The target was an Hpt domain-containing protein from a Campylobacteraceae bacterium, possibly just one domain of it: MKIDIESLAAKLGFENEEVAMLLEMFLETAHASMQALKVAIEMDDFDAIREHAHSIKGSAANLTLEPLYLAAKTLEEAAKAQQAIDYMQHYAQLEALISEISVPEVI

The starting nanobody, numbered sequentially along its chain, was: QVQLVESGGGLVQPGGSLRLSCAASGIIFRYSYMGWYRQAPGKQRELVARSLSSRPPYYADSVKGRFTISRDNDKSTVYLQMNSLKPEDTAVYYCNIKSVSLDSMSVDESWGQGTQVTVSS

Modelled complex:
């Protein structure tokens, strides 16, 4: 997803540099959670799928990243109910949204 | 709460060098900006240099090529090497740490007491 850092900073009540710092932290932790999520999906480990999707959902909610929040929530709820959905397809959608996040330099 | 102690200031002639140190105590930080600000008499405090562990340092245009920021994470210390000092570098220099938390959506900022740097012939 594309991010307008000035709009997000105003929405969250932070300075532009502070939101940039929060986004960098989000990307580092989200990439780690995504790797763990992929493994969990490959192993049909529903508890791990739910756990890692929940982590991404919580961080996305805090930053008001609505598309990421909804995509992570879908995975979390499906895993909690052990639904027979295409988890790798939903993983790929989540990865695509994350890959579009670019953190500009802020002074 | 993080406590910051600056040292290394003093009186130096134009063209000289000083190395400022800022020792942090109290907390190990993650995703923190560590930096140096300065305030000359009658002026507003201005950012001089800033270090983030995952990005190249920032420098104000007025100090580029003359000042170098570095950090030693093992000692929780940030340094400012100031070379080719000019009278206009005269100021109180302050160490600053700014940290964010994604879990609590919070920002913490800490300042040192300041160390005087005077460049005079």
């Amino acid at each position: 997803m594309k991010i307008d850092i000035e709009s997000l900073a105003a929405k969250l009540g932070f300075e532009n540099e502070e939101v940039a710092m929060l986004l960098e932290m989000f990307l580092e932790t989200a990439h780690a959670s995504m790797q763990a999520l992929k493994v969990a999906i490959e192993m049909d480990d529903f508890d791990a799928i739910r756990e890692h999707a929940h982590s991404i959902k919580g961080s996305a909610a805090n930053l008001t990243l609505e598309p990421l929040y909804l995509a992570a929530k879908t995975l979390e709820e499906a895993a909690k109910a052990q639904q027979a959905i295409d988890y790798m397809q939903h993983y790929a959608q989540l990865e695509a949204l994350i890959s579009e996040i670019s953190v500009p330099e802020v002074i | 709460q993080v406590q910051l102690v600056e040292s290394g200031g003093g009186l130096v002639q134009p063209g000289g060098s000083l190395r400022l140190s800022c020792a942090a105590s109290g907390i190990i930080f993650r995703y923190s900006y560590m930096g140096w600000y300065r305030q000359a008499p009658g002026k507003q405090r201005e950012l001089v240099a800033r270090s983030l562990s995952s990005r190249p340092p920032y420098y104000a245009d007025s100090v580029k090529g003359r000042f170098t920021i570095s950090r030693d994470n093992d000692k929780s210390t940030v340094y400012l090497q100031m070379n080719s000092l000019k009278p206009e570098d005269t100021a109180v220099y302050y160490c600053n740490i700014k940290s964010v938390s994604l879990d609590s959506m919070s920002v913490d900022e800490s300042w040192g007491q300041g160390t005087q740097v005077t460049v005079s012939s």

The target's site combined a hydrophobic, mostly helical patch (Phe14, Met21, Leu22, Met25, Phe26, Leu63), acidic neighbours (Glu18, Glu24, Glu28) and a tail ending in Ile107. All structures and effects on binding here came from computational prediction, with nothing measured. Each candidate was built from and compared with the best design so far, called the reference.

The first candidate carried Y31F and L52F. In CDR1, Tyr31 had packed against target Met25 and Glu28, hydrogen bonding to the latter, while Leu52 in CDR2 had no stable contact. Predicted binding was stronger, and this became the reference. Phe31 gave up the hydrogen bond but added packing on target Glu24, and Phe52 reached target Ile107. Extra nonpolar contact may have outweighed the lost bond, though neither mutation was tested alone.

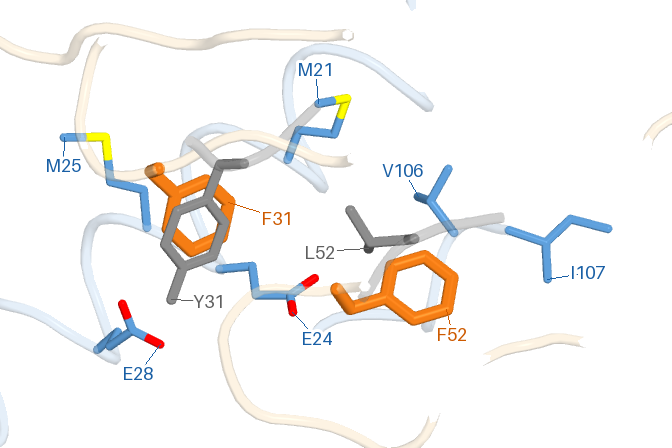
Y31F and L52F near target Met25, Glu28 and Ile107, with old side chains gray, new ones orange and target residues blue. Here and below, any dashes link polar atoms that lie close in one sampled model; the text counts only contacts that most of the models share.

Next came R30G, K98Y and V100A. In the reference, Arg30 had no lasting contact, while in CDR3 Lys98 touched target Met21 and Val100 touched Met21, Leu22 and Met25. The set was expected to enhance affinity, and all three were carried into the new reference. Gly30 made no contact, and Tyr98 and Ala100 both packed on target Met21. An aromatic ring plausibly suited that methionine better than a charged lysine, with alanine leaving it room.

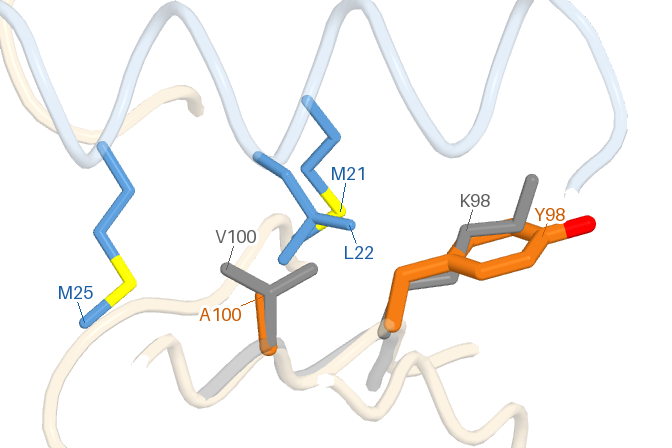
V100A and K98Y beside target Met21, Leu22 and Met25.

G30R and P56T changed two binder residues without steady target contacts. Predicted binding was much weaker, so the reference stayed. No reliable pose emerged, and the contacts offered no explanation.

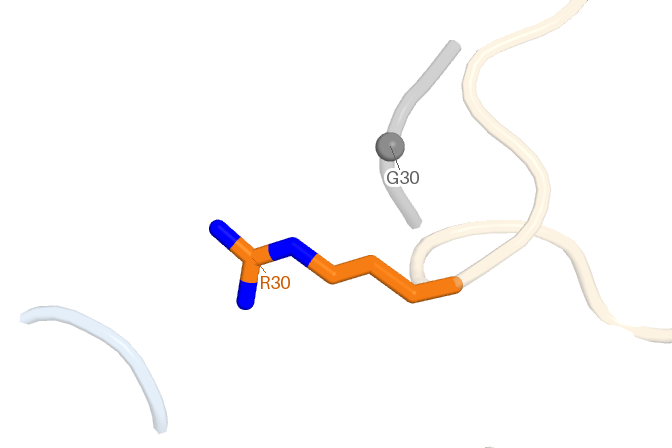
G30R overlaid on the reference pose, with no target residue near enough to draw.

G30R was also paired with D103A, where Asp103 had only grazed target Asn62. This was expected to reduce affinity sharply. Arg30 found no partner and Ala103 still grazed Asn62, but the binder's Phe31 traded target Met21 and Glu24 for Thr29. That shift may have been costly.

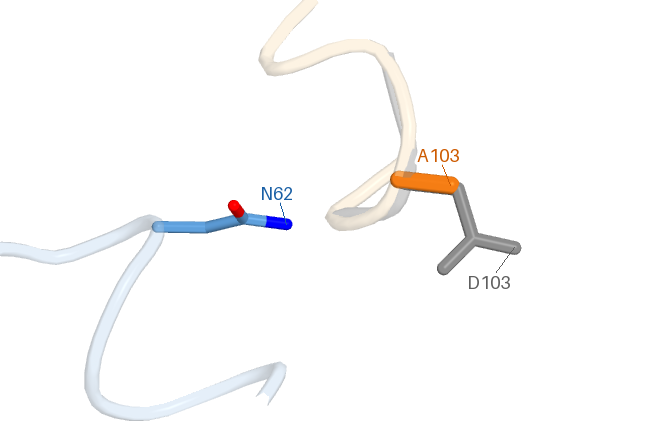
D103A next to target Asn62.

Another candidate combined G30R and D103A with F52H, replacing the ring that lay against target Ile107. Modelled binding fell far below the reference. Arg30 formed a salt bridge with target Glu28, but the binder's Ser54 lost its hydrogen bond there, and His52 only brushed target Val106 and Ile107. The new charge pair apparently could not cover those losses.

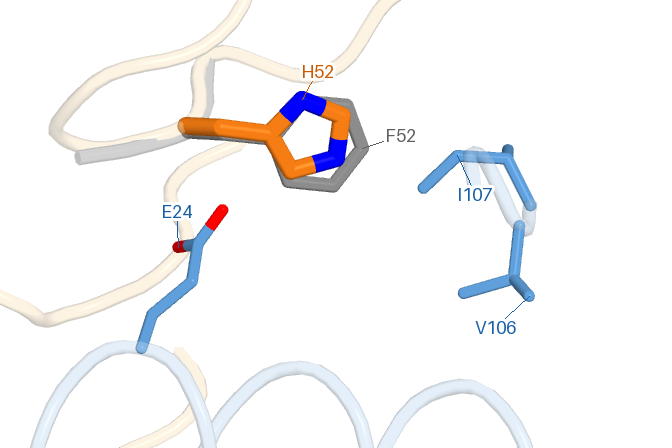
F52H near target Val106 and Ile107, with the old binder overlaid on the new pose.

F52H then appeared with P56T, changing the Ile107 contact and a proline that had no regular partner. Again, predicted binding was far weaker. His52 hydrogen bonded to the backbone of target Val106 instead of packing on Ile107, and Thr56 stayed unengaged. A polar ring was probably a poor substitute beside isoleucine.

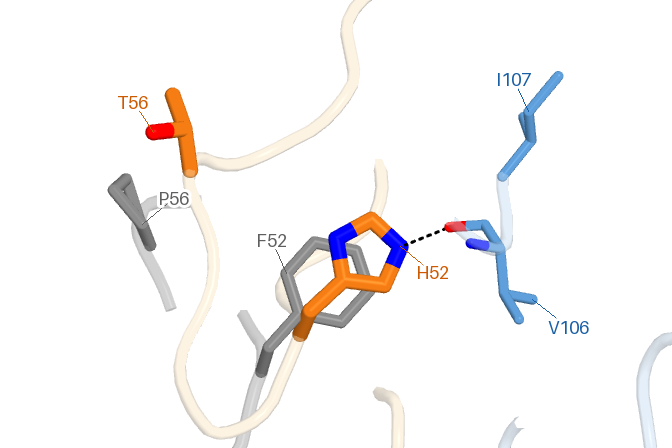
F52H and P56T, shown with target Val106 and Ile107.

S54N, Y98D and S101T altered a hydrogen bond to target Glu28, packing on Met21 and a faint contact with Leu22 and Met25, respectively. A large loss of affinity was predicted. The complex had no trustworthy pose, though placing aspartate by a methionine on an acidic surface was a plausible liability.

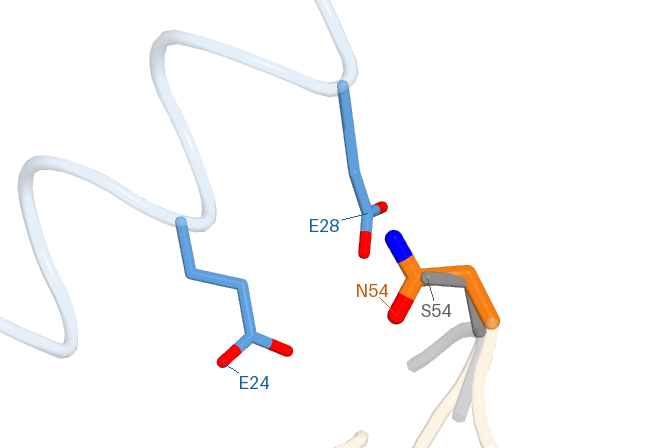
S54N overlaid on the reference pose near target Glu24 and Glu28.

In the candidate with F52H, D103A and S104T, the original residues had packed on target Ile107, skimmed Asn62 and made no stable contact, respectively. Computed binding weakened greatly. His52 hardly reached Ile107, and the other two positions gained nothing. The binder's Arg55 added a salt bridge to target Glu105, yet lost tail packing seemed to matter more.

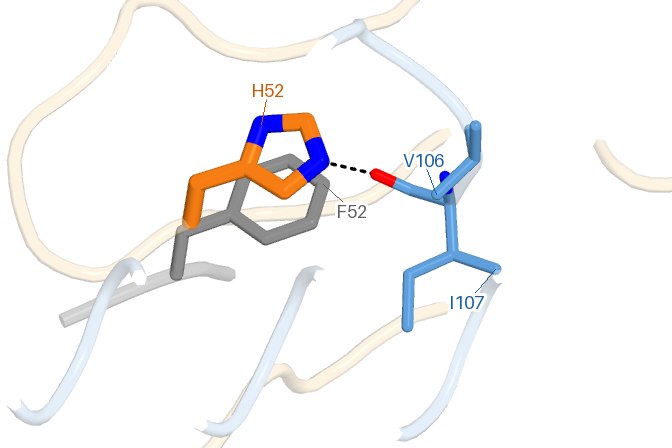
F52H beside target Val106 and Ile107.

S53R, M105I and S106T came next. Ser53 had hydrogen bonded to target Glu28, Met105 had packed on Phe14, Asn62 and Leu63, and Ser106 had brushed Phe14 and Leu22. These mutations were expected to reduce affinity substantially. Arg53 formed a salt bridge with Glu28 and the other two kept their partners, but the binder's Leu102 lost target Leu22. The two β-branched residues may have disturbed how CDR3 sat.

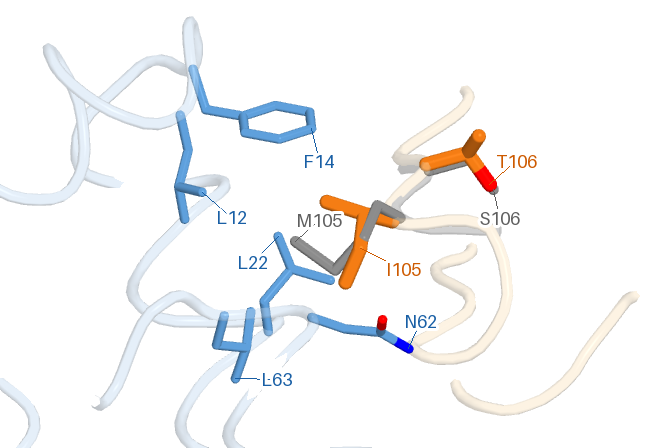
M105I and S106T by target Phe14, Leu22, Asn62 and Leu63.

I28P, S32A and P56T involved binder residues whose only contact was Ser32 lightly touching target Met21. Predicted binding dropped steeply. Contacts at these positions were unchanged, but the binder's Ser54 switched from target Glu28 to Glu24, and Arg55 let go of target Glu105 and Val106. Adding one proline and removing another may have reshaped the loops.

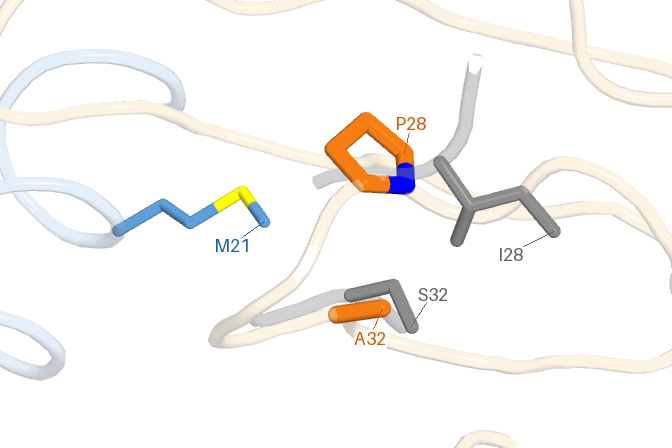
S32A and I28P, shown with target Met21.

S32F, S54H and L102H followed. Ser32 had grazed target Met21, Ser54 had bonded to Glu28, and Leu102 had nestled among Leu22, Met25, Phe26 and Leu63. The prediction was for much weaker binding. No dependable pose was found, and a polar histidine in that hydrophobic pocket was one likely cause.

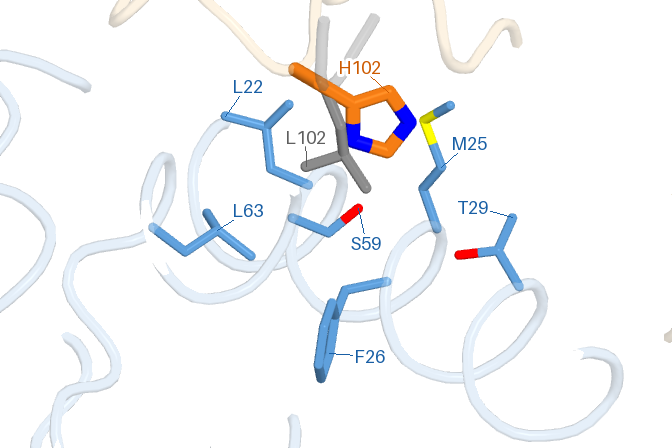
L102H overlaid on the reference pose among target Leu22, Met25, Phe26 and Leu63.

F52Y, S54L and V107L replaced residues touching target Ile107, Glu28 and the Glu18/Leu22 pair, respectively. Expected affinity was far lower. The binder's Leu107 added contacts with target Phe14 and Met21, but Tyr52 moved to Glu17 and Glu24, and Leu54 to Glu24 and Leu27. CDR2 appeared to have slid away from its anchors on the tail and Glu28.

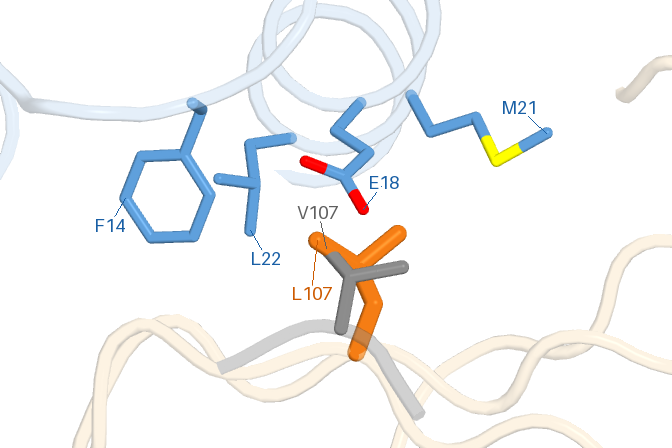
V107L against target Phe14, Glu18, Met21 and Leu22.

Y98K and A100V restored two starting residues at positions packing on target Met21, alongside S101D, where serine had skimmed Leu22 and Met25. The combination was expected to reduce affinity heavily. Lys98 formed salt bridges with target Glu17 and Glu18, and Val100 regained Leu22, but the binder's Phe31 lost Met21. Asp101 also put a charge near hydrophobic residues, so the reversions could not be blamed alone.

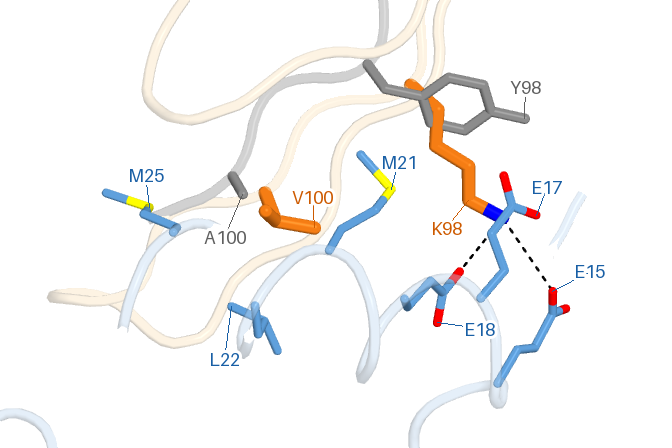
A100V and Y98K near target Glu17, Glu18, Met21 and Leu22.

With S54P, Y58N and D103E, the affected contacts were the hydrogen bond to target Glu28, packing on Ile107 and a slight touch on Asn62. Predicted binding was far weaker, with no convincing pose. Losing both a hydroxyl and an aromatic ring could have loosened CDR2 at two points.

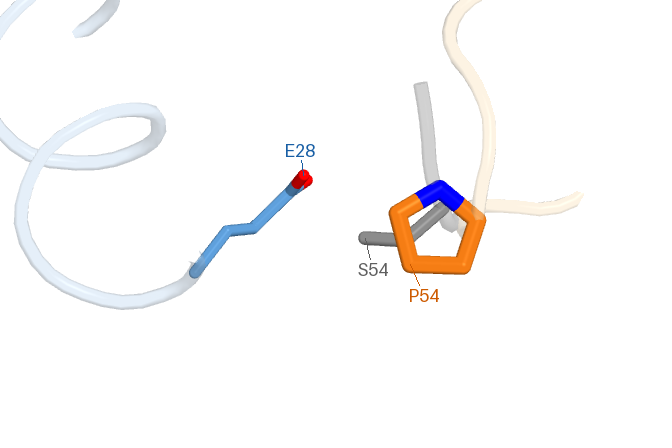
S54P overlaid on the reference pose beside target Glu28.

Y33M, M105Y and V107K were tried together. Tyr33 had packed on target Met21 and hydrogen bonded to Glu24, Met105 had covered Phe14, Asn62 and Leu63, and Val107 had touched Glu18 and Leu22. Modelled affinity fell markedly. Without a credible pose, a lost hydrogen bond, crowding and charge beside Leu22 all remained possible causes.

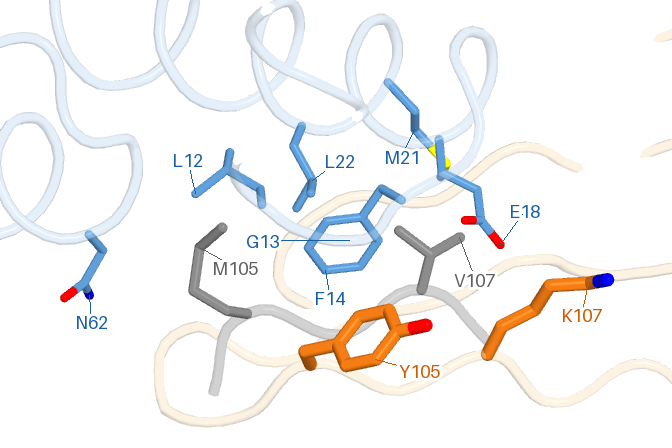
M105Y and V107K overlaid on the reference pose near target Phe14, Glu18, Leu22 and Asn62.

S53T, R55Q and Y58F all lay in CDR2. Ser53 had bonded to target Glu28, Arg55 had linked Glu24 with Glu105 and Val106, and Tyr58 had rested on Ile107. A much weaker interaction was predicted. The pose was uncertain, but glutamine could not have preserved arginine's salt bridge to Glu24.

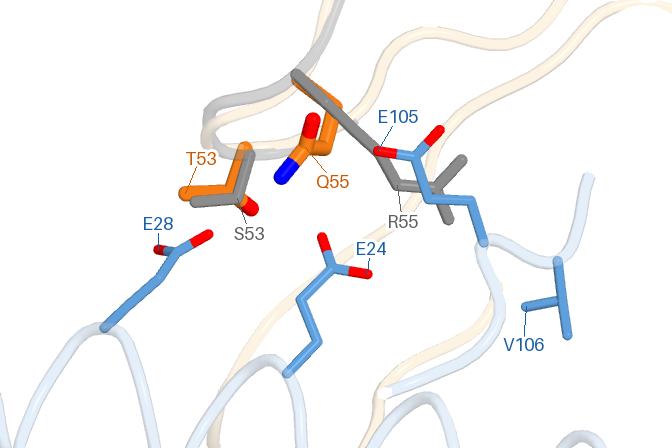
R55Q and S53T overlaid on the reference pose by target Glu24, Glu28, Glu105 and Val106.

F31M, S54R and L102F changed the ring spanning target Met21, Glu24, Met25 and Glu28, a serine bonded to Glu28, and the leucine in the hydrophobic pocket. They were expected to reduce affinity severely, and no reliable pose resulted. Like histidine, phenylalanine may have been the wrong shape for leucine's place.

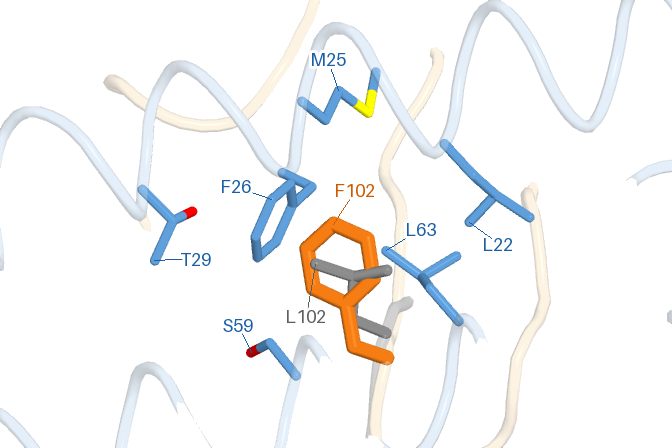
L102F with target Leu22, Met25, Phe26 and Leu63.

S32K, F52L and V107R replaced residues that had brushed target Met21, packed on Ile107, and contacted Glu18 and Leu22, respectively. Predicted binding was much weaker, and the pose was unresolved. Leucine at 52 had missed Ile107 in the starting design, and the two long cations may have suited the hydrophobic patch poorly.

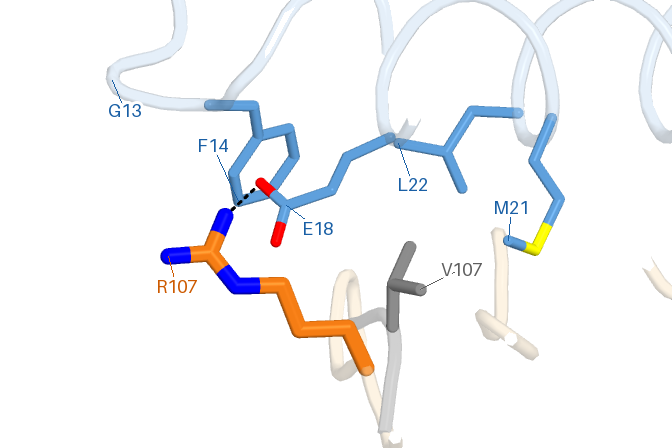
V107R near target Phe14, Glu18, Met21 and Leu22.

The best design overall was the second candidate, carrying R30G, Y31F, L52F, K98Y and V100A. Its predicted binding was far stronger than the start's, with a confidently modelled interface. Its sequence was: QVQLVESGGGLVQPGGSLRLSCAASGIIFGFSYMGWYRQAPGKQRELVARSFSSRPPYYADSVKGRFTISRDNDKSTVYLQMNSLKPEDTAVYYCNIYSASLDSMSVDESWGQGTQVTVSS

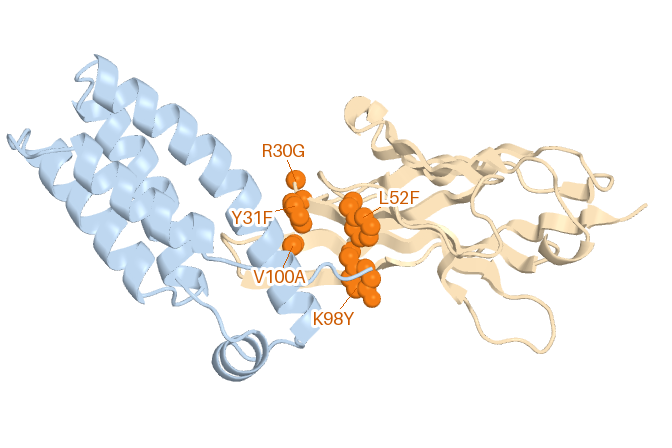
The final complex, with the target pale blue, the binder pale orange and side chains differing from the start as orange spheres.

Because mutations always came in groups, the lessons for individual positions were inferences. On the target's hydrophobic patch, the predictions favored binder Leu102 in the pocket, flexible Met105 over Phe14 and Leu63, and compact Val107 by Leu22. Around target Met21, they favored aromatic Phe31, Tyr33 and Tyr98 with a small Ala100. The target's Ile107 was best served by binder Phe52 and Tyr58, helped by Leu47 and Arg50. At the acidic rim, the preferred arrangement had small hydroxyls, Ser53 and Ser54, on target Glu28, with Tyr33 and Arg55 on Glu24.

The predictions disfavored candidates that put polar or charged groups on the hydrophobic patch, replaced Phe52, Ser54 or Leu102, or altered Gly30 or Pro56 despite their lack of contacts. Extra salt bridges never rescued a candidate whose packing had slipped.